# Recognition of a bacterial MmcQ-like protein by a series of nanobody variants

The target was a bacterial MmcQ-like protein, possibly a single domain of it, and the binder was a nanobody of 123 residues.

Target sequence: MNLNKAKTFCRSLPGAIESVKWGEVLVFTVGEKMFACTDADGESNRISFKVEDERFLELSDRPGFVPAPYLARAKWVMIEDVKTVAEDEAKALLRRSYELVFAKLSKKMQREIGEQV

Starting nanobody: QVQLVESGGGLVQPGGSLRLSCAASGFTFSDDAMTWVRQAPGKGPEWIATIGKRGKTFYDDSTKGRFTISRDNAKNTLYLQMTSLKPEDTALYYCAKIGFLLDLEEEGGFDYRGPGTQVTVSS

The two are predicted to dock like this:
């Protein structure tokens, strides 16, 4: 996987919004809730995303994965370099993060985003 | 082990100026983006400004043109120069590492901020 393909995949998810927050963080949101983030300046190949509570330890201990800095309590992990992860696997992890965040949105918001599909 | 200590707050009249400082220790200050956040009583935290590790600055629209963020990496110190202060600027002001803002978005704690310095703008 490369970072540009990962960003493009995140943008393709229903209702996903890409924006820069606090000047330095590129975030992807659905229903105004973050599901992925990376550096806005492109100086790294890292990306962070939410995982299931029960997968957090497994994924965090995997080579090339760490608990996401500052987001570990929210069960986020970071891929230190997306080039070390197969494209299909990276897309599956990012899609799953989106699904976890989407499922916690209000039912009104879920319907509104579903109407865009 | 990260420590951030804000200072320079106080009581000031509308139109006045203050310069806030944030002393940082327990991390490599020059490697991190730093930010100022404020919180008024009964309101949620409000992002003010960010300065990147290379010195690029970003401002919220409400304070743009009145507030200036800066850093001195040799002194491990972050600054906020405030001018044209208004009563609505009354708040607790604290500095933070950029990760604090990410925690806030995910309901994270305030583990990476200082205790803050009070700014009160009143005639």
């Amino acid at each position: 996987m490369n970072l540009n393909k990962a960003k493009t995949f995140c943008r393709s998810l229903p209702g996903a919004i890409e924006s820069v927050k606090w000047g330095e963080v590129l975030v992807f949101t659905v229903g105004e809730k973050m599901f992925a983030c990376t550096d806005a300046d492109g100086e790294s190949n890292r990306i962070s995303f939410k995982v299931e509570d029960e997968r957090f330890l497994e994924l965090s201990d995997r080579p090339g994965f760490v608990p996401a800095p500052y987001l570990a309590r929210a069960k986020w992990v970071m891929i230190e370099d997306v080039k070390t992860v197969a494209e299909d696997e990276a897309k599956a992890l990012l899609r799953r993060s989106y699904e976890l965040v989407f499922a916690k949105l209000s039912k009104k918001m879920q319907r509104e985003i579903g109407e865009q599909v | 082990q990260v420590q951030l200590v804000e200072s320079g707050g106080g009581l000031v009249q509308p139109g006045g100026s203050l310069r806030l400082s944030c002393a940082a220790s327990g991390f490599t200050f020059s490697d991190d983006a730093m930010t100022w956040v404020r919180q008024a009583p009964g309101k949620g935290p409000e992002w003010i400004a960010t300065i990147g590790k290379r010195g690029k600055t970003f401002y919220d629209d409400s304070t743009k043109g009145r507030f200036t963020i800066s850093r001195d990496n040799a002194k491990n110190t972050l600054y906020l120069q405030m001018t044209s202060l208004k009563p609505e600027d009354t708040a607790l002001y604290y500095c933070a590492k950029i990760g604090f803002l990410l925690d806030l978005e995910e309901e994270g704690g305030f583990d990476y901020r200082g205790p803050g310095t009070q700014v009160t703008v009143s005639s």

The modelled site on the target spanned strands and loops. It combined aromatic and aliphatic side chains (W22, V25, M34, Y70, L71, W76) with basic ones (K21, K50, R73) and acidic ones (E24, E43). Numbering is sequential along each chain and follows no antibody scheme. Every structure here was computed, and so was every gain, loss or tie; none was measured.

1. The first variant carried I98Y/L102I in CDR3 of the nanobody. The starting design had no reliable placement on the target, so neither old residue had assignable partners. The pair was predicted to be harmful. The variant also lacked a dependable pose, leaving the loss unexplained.

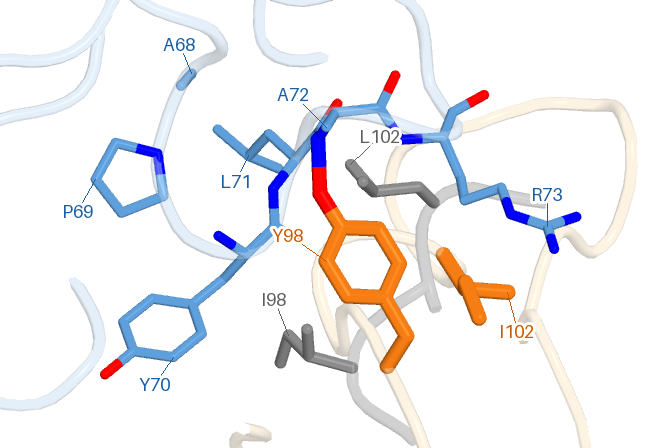
I98Y/L102I near target Y70, L71 and R73, with the old binder laid onto the new pose, old side chains gray, new ones orange and target residues blue. The close-ups each come from a single predicted structure, whose polar contacts are dashed; the text counts only contacts that most of the models share.

2. D32S/E105D removed an acid from CDR1 and shortened another in CDR3, both with unknown contacts. The variant underperformed the start in silico. Its position remained uncertain, and neither change could be singled out.

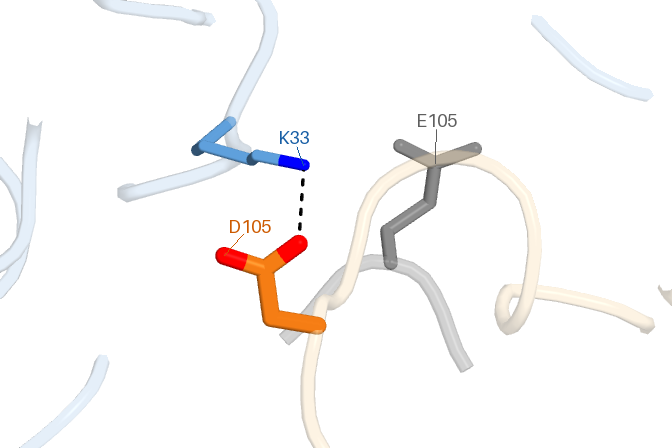
E105D beside target K33, with the old binder laid onto the new pose.

3. L101Y/D103F/G108D put two aromatic rings and an acid into CDR3, again replacing residues without defined partners. The result was a predicted loss against the start. No trustworthy interface emerged to account for it.

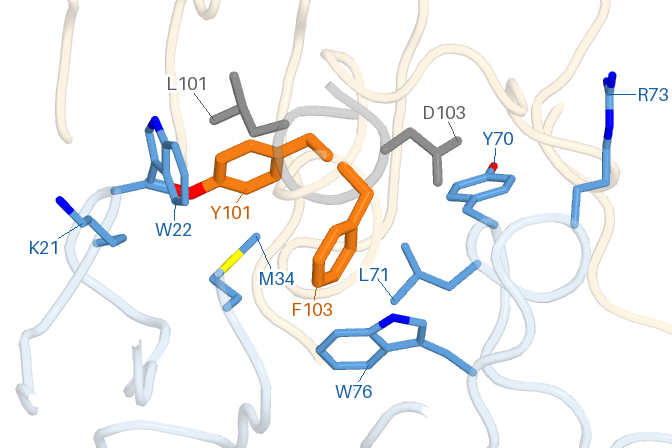
D103F and L101Y with target residues including W22, Y70 and R73.

4. F110D exchanged a CDR3 ring, whose contacts were likewise unknown, for a small acid. The change was predicted to be harmless but no help. The pose stayed unresolved, and the starting design was retained.

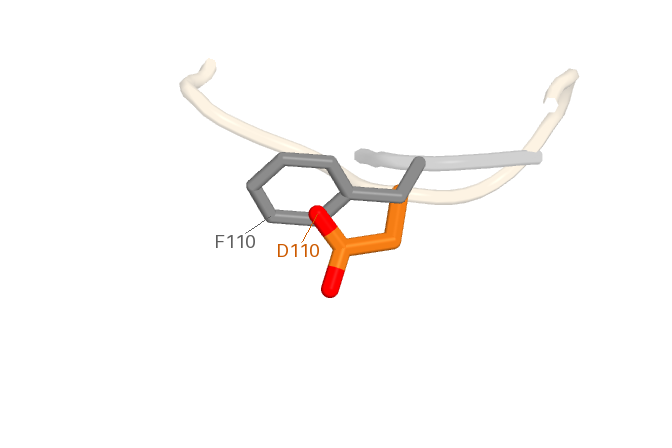
F110D, with no target residue near enough to be drawn.

5. I98L moved the branch point of a CDR3 side chain that had no established partner. This variant outperformed the start in silico and became the best design so far. It had a credible pose, with L98 resting against target W22 and V25. Leucine branches farther from the backbone than isoleucine and probably fitted this nonpolar patch better.

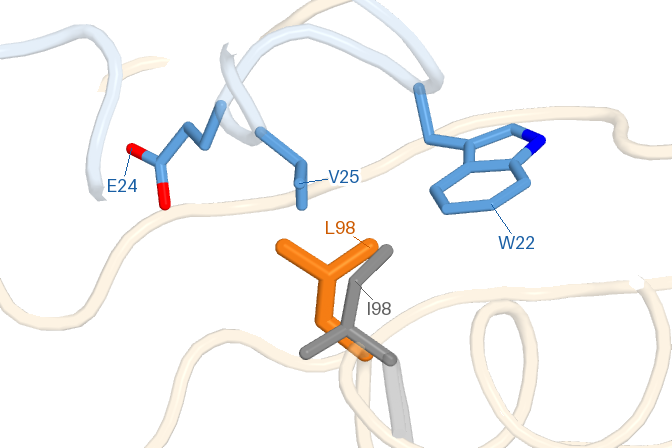
I98L with target W22, E24 and V25.

6. F58Q replaced a CDR2 ring that lay against target G23 and E24. A large predicted loss followed, and the nanobody could no longer be placed reliably. Glycine leaves the target's backbone exposed, and a flat ring plausibly covered it better than a flexible amide could.

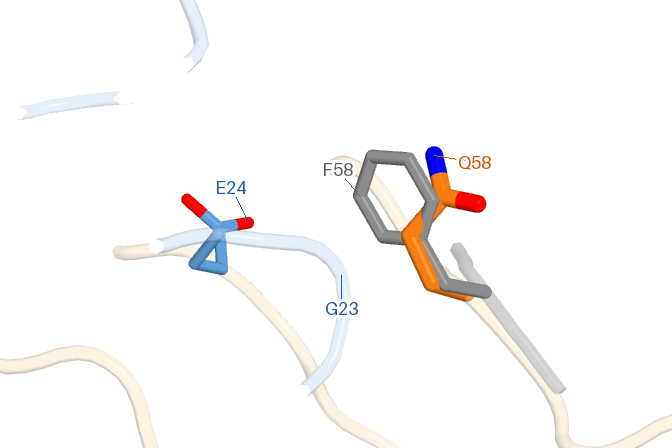
F58Q with target G23 and E24.

7. G52S added a small hydroxyl side chain in CDR2, where glycine only grazed target E24. The variant was superior by the score and was carried forward. Serine touched the same glutamate just as lightly, so the contacts did not explain the gain; it may have steadied the loop.

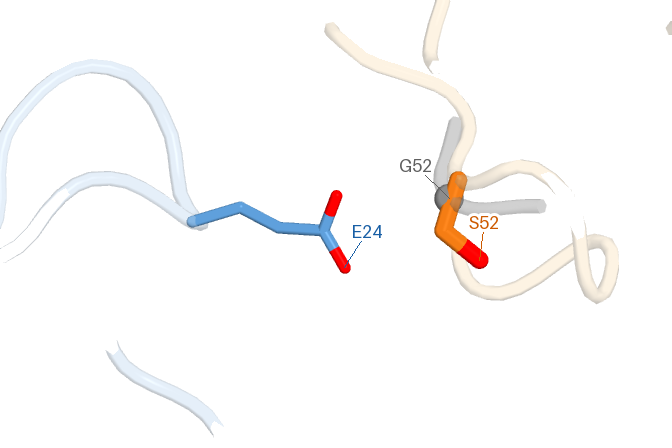
G52S beside target E24.

8. S52Y/L102V enlarged the serine near target E24 and shortened a CDR3 leucine nestled among target W22, M34 and L71. The pair was predicted to be very harmful. No reliable pose remained. Crowding by tyrosine or lost hydrophobic reach with valine could each have been responsible.

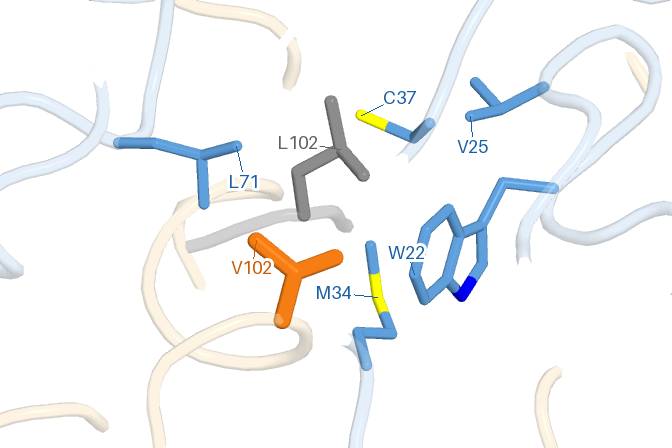
L102V with target residues including W22, M34 and L71.

9. F58Y/L98P/D103G altered the ring over target G23 and E24, the leucine against target W22 and V25, and a CDR3 aspartate that leaned on target Y70 and paired with target R73. The variant was far inferior by the score. Y58 added a hydrogen bond to target E24, but P98 and G103 only brushed the target, and the aspartate's salt bridge was gone. Binder K97 also lost its hydrogen bond to target Y70. Weaker CDR3 packing probably outweighed the new contacts, which included a salt bridge from binder K53 to target E43.

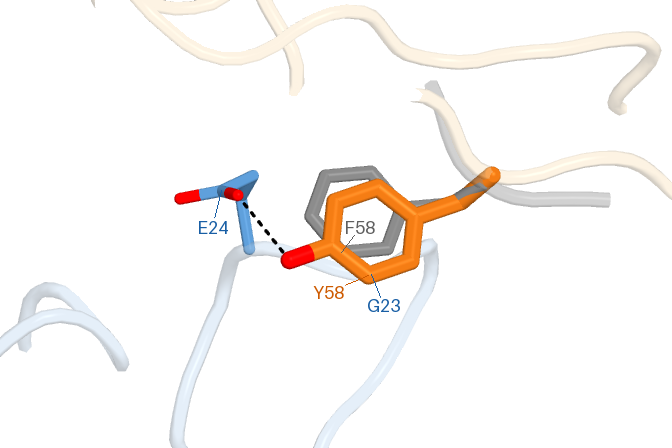
F58Y with target G23 and E24.

10. G99I placed a branched side chain on a CDR3 glycine that lightly touched target Y70. It underperformed badly in silico. I99 did pack against that tyrosine, so contacts alone gave no reason for the loss. The loop may have needed glycine's small size or backbone freedom.

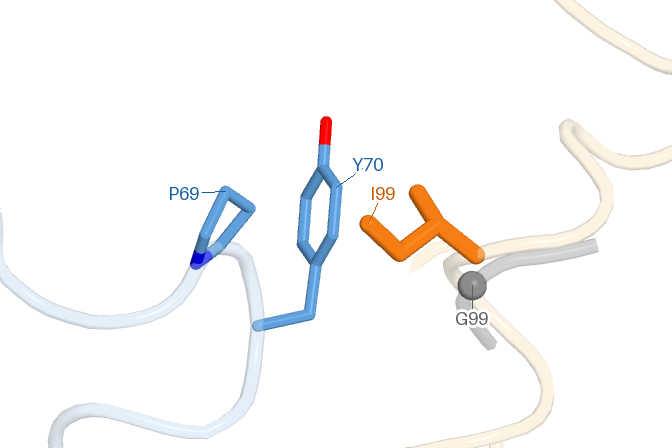
G99I with target P69 and Y70.

11. S52N/D103A/D111W changed the serine skimming target E24 and two CDR3 aspartates that formed salt bridges with target R73; binder D103 also lay against target Y70. The combination was predicted to be helpful, and all three changes were kept. Binder N52 and L98 now packed against target E24, whereas A103 only grazed target Y70 and L71, and W111 had no steady partner. The two salt bridges were evidently dispensable in this setting. A closer fit around target E24 may have compensated, although no change was isolated.

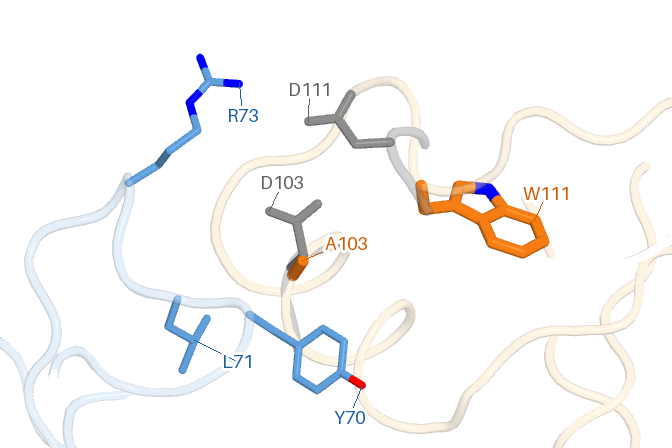
D103A and D111W with target Y70, L71 and R73.

12. F58Y/F100H made two rings more polar, one covering target G23 and E24 and the other, in CDR3, meeting target Y70. A predicted gain made this the best design so far. Both rings kept their partners, and Y58 added a hydrogen bond to target E24. Gaining a polar bond without giving up packing was a plausible cause, but the histidine may also have contributed.

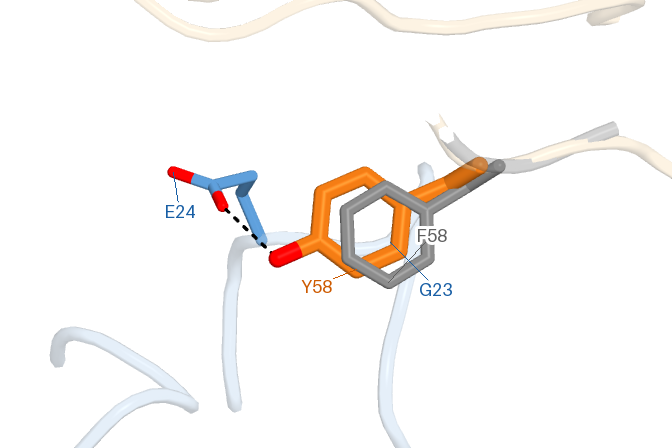
F58Y beside target G23 and E24.

13. A103G removed a methyl group in marginal contact with target Y70 and L71. The predicted loss was large, and the pose became uncertain. Such light contact hardly explained the effect. More likely, glycine made CDR3 too flexible here, which may also have hurt variant 9.

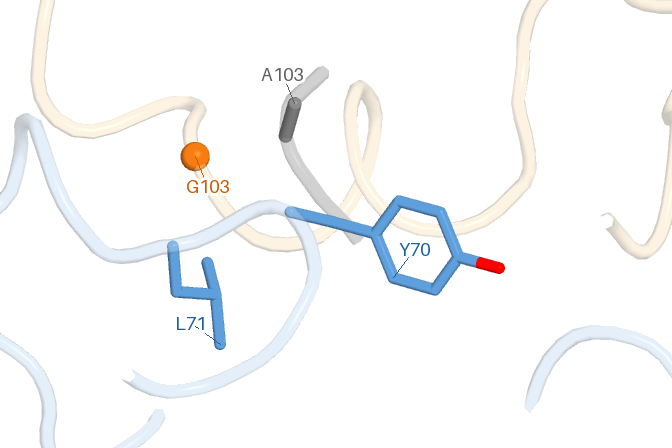
A103G with target Y70 and L71.

14. E106Y replaced a CDR3 glutamate that paired with target K50 and lay against target L71, A74 and W76. The change was predicted to be strongly harmful. Tyrosine kept the nonpolar contacts and reached target M34, but the salt bridge vanished, as did another between binder E107 and target R73. Added packing and a new hydrogen bond from binder D32 to target Y70 apparently could not replace those charge pairs.

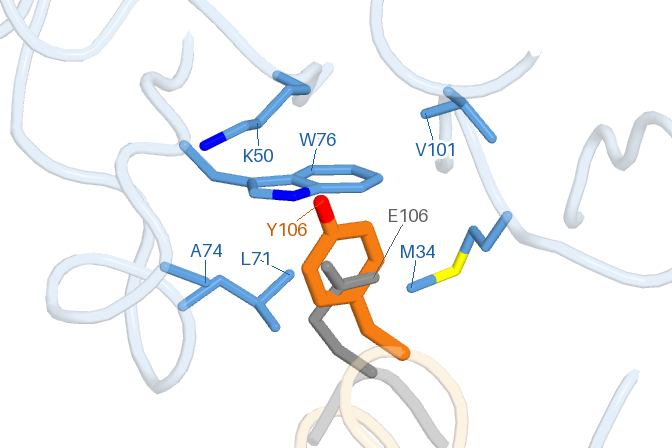
E106Y with target residues including M34, K50, L71 and W76.

15. Y58F/E105D removed the hydroxyl bonded to target E24 and shortened a CDR3 glutamate that paired with target K21 and touched target W22 and M34. By the score, the variant was much inferior. F58 kept its packing without the hydrogen bond, and D105 held target K21 and W22 but not M34. Binder E106 and E107 both lost their salt bridges. The shorter acid may have pulled its neighbours out of position, though the missing hydroxyl could share the blame.

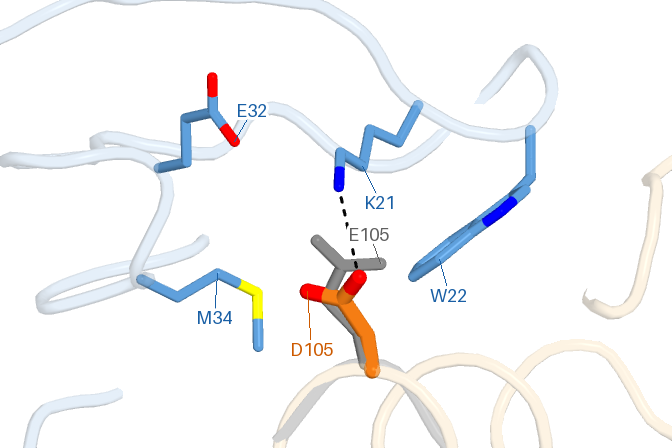
E105D with target K21, W22, E32 and M34.

16. F110D was now applied to the best design so far, in which the phenylalanine had no persistent target contact. The two designs were about level in silico, and the change was not kept. Aspartate found no partner either, suggesting that this position lay outside the interface.

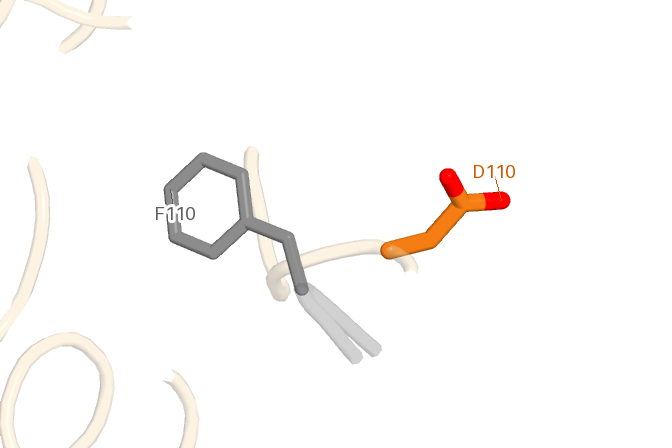
F110D, with no target residue close enough to show.

17. N52S/F110D/W111D combined that change with two reversions. In the best design so far, N52 packed against and hydrogen-bonded to target E24, F110 had no steady partner, and W111 rested on target R73. The variant underperformed in silico. S52 only skimmed target E24, neither aspartate engaged the target steadily, and binder Y58 lost its hydrogen bond. A looser hold on target E24 and R73 probably outweighed additions such as binder L102 reaching target C37.

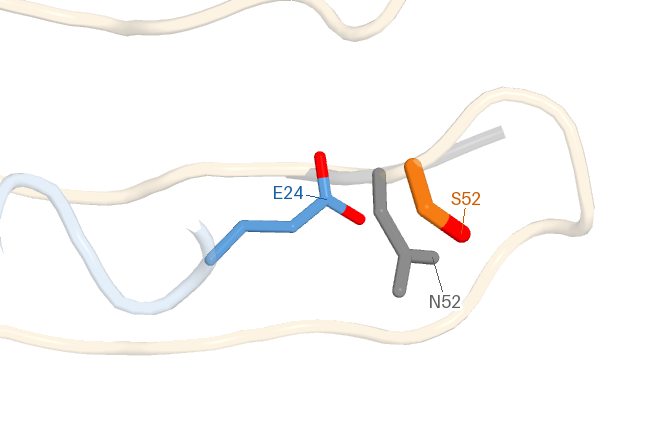
N52S beside target E24.

The overall best was variant 12, which carried G52N/F58Y/I98L/F100H/D103A/D111W relative to the start. It far outperformed the starting design in silico and had a confidently predicted interface.

Final nanobody: QVQLVESGGGLVQPGGSLRLSCAASGFTFSDDAMTWVRQAPGKGPEWIATINKRGKTYYDDSTKGRFTISRDNAKNTLYLQMTSLKPEDTALYYCAKLGHLLALEEEGGFWYRGPGTQVTVSS

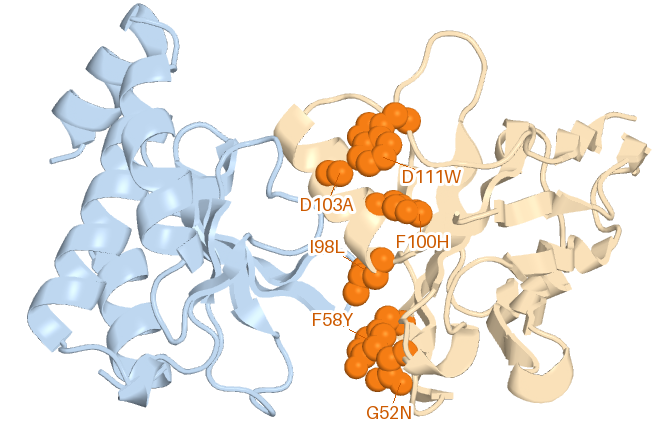
The final complex, with the target pale blue, the binder pale orange and side chains that differ from the start as orange spheres.

Against this target, the predictions favored a hydrophobic centre in CDR3, with binder leucines 98, 101 and 102 gathered around target W22. Beside it they favored glutamates at binder positions 105, 106 and 107, paired with target K21, K50 and R73 respectively. In CDR2, the preferred arrangement was an aromatic ring at 58 over target G23, with binder Y58 and N52 both hydrogen-bonding to target E24. Binder K97 and H100 engaged target Y70, binder W111 met target R73, and binder R54 paired with target E43, although their separate contributions were not tested. Binder position 110 accepted either a ring or an acid.

The predictions disfavored glutamine at binder position 58, isoleucine at 99, glycine at 103 and tyrosine at 106. Tyrosine at 52, proline at 98 and shorter side chains at 102 or 105 were also suspect, but appeared only alongside other changes.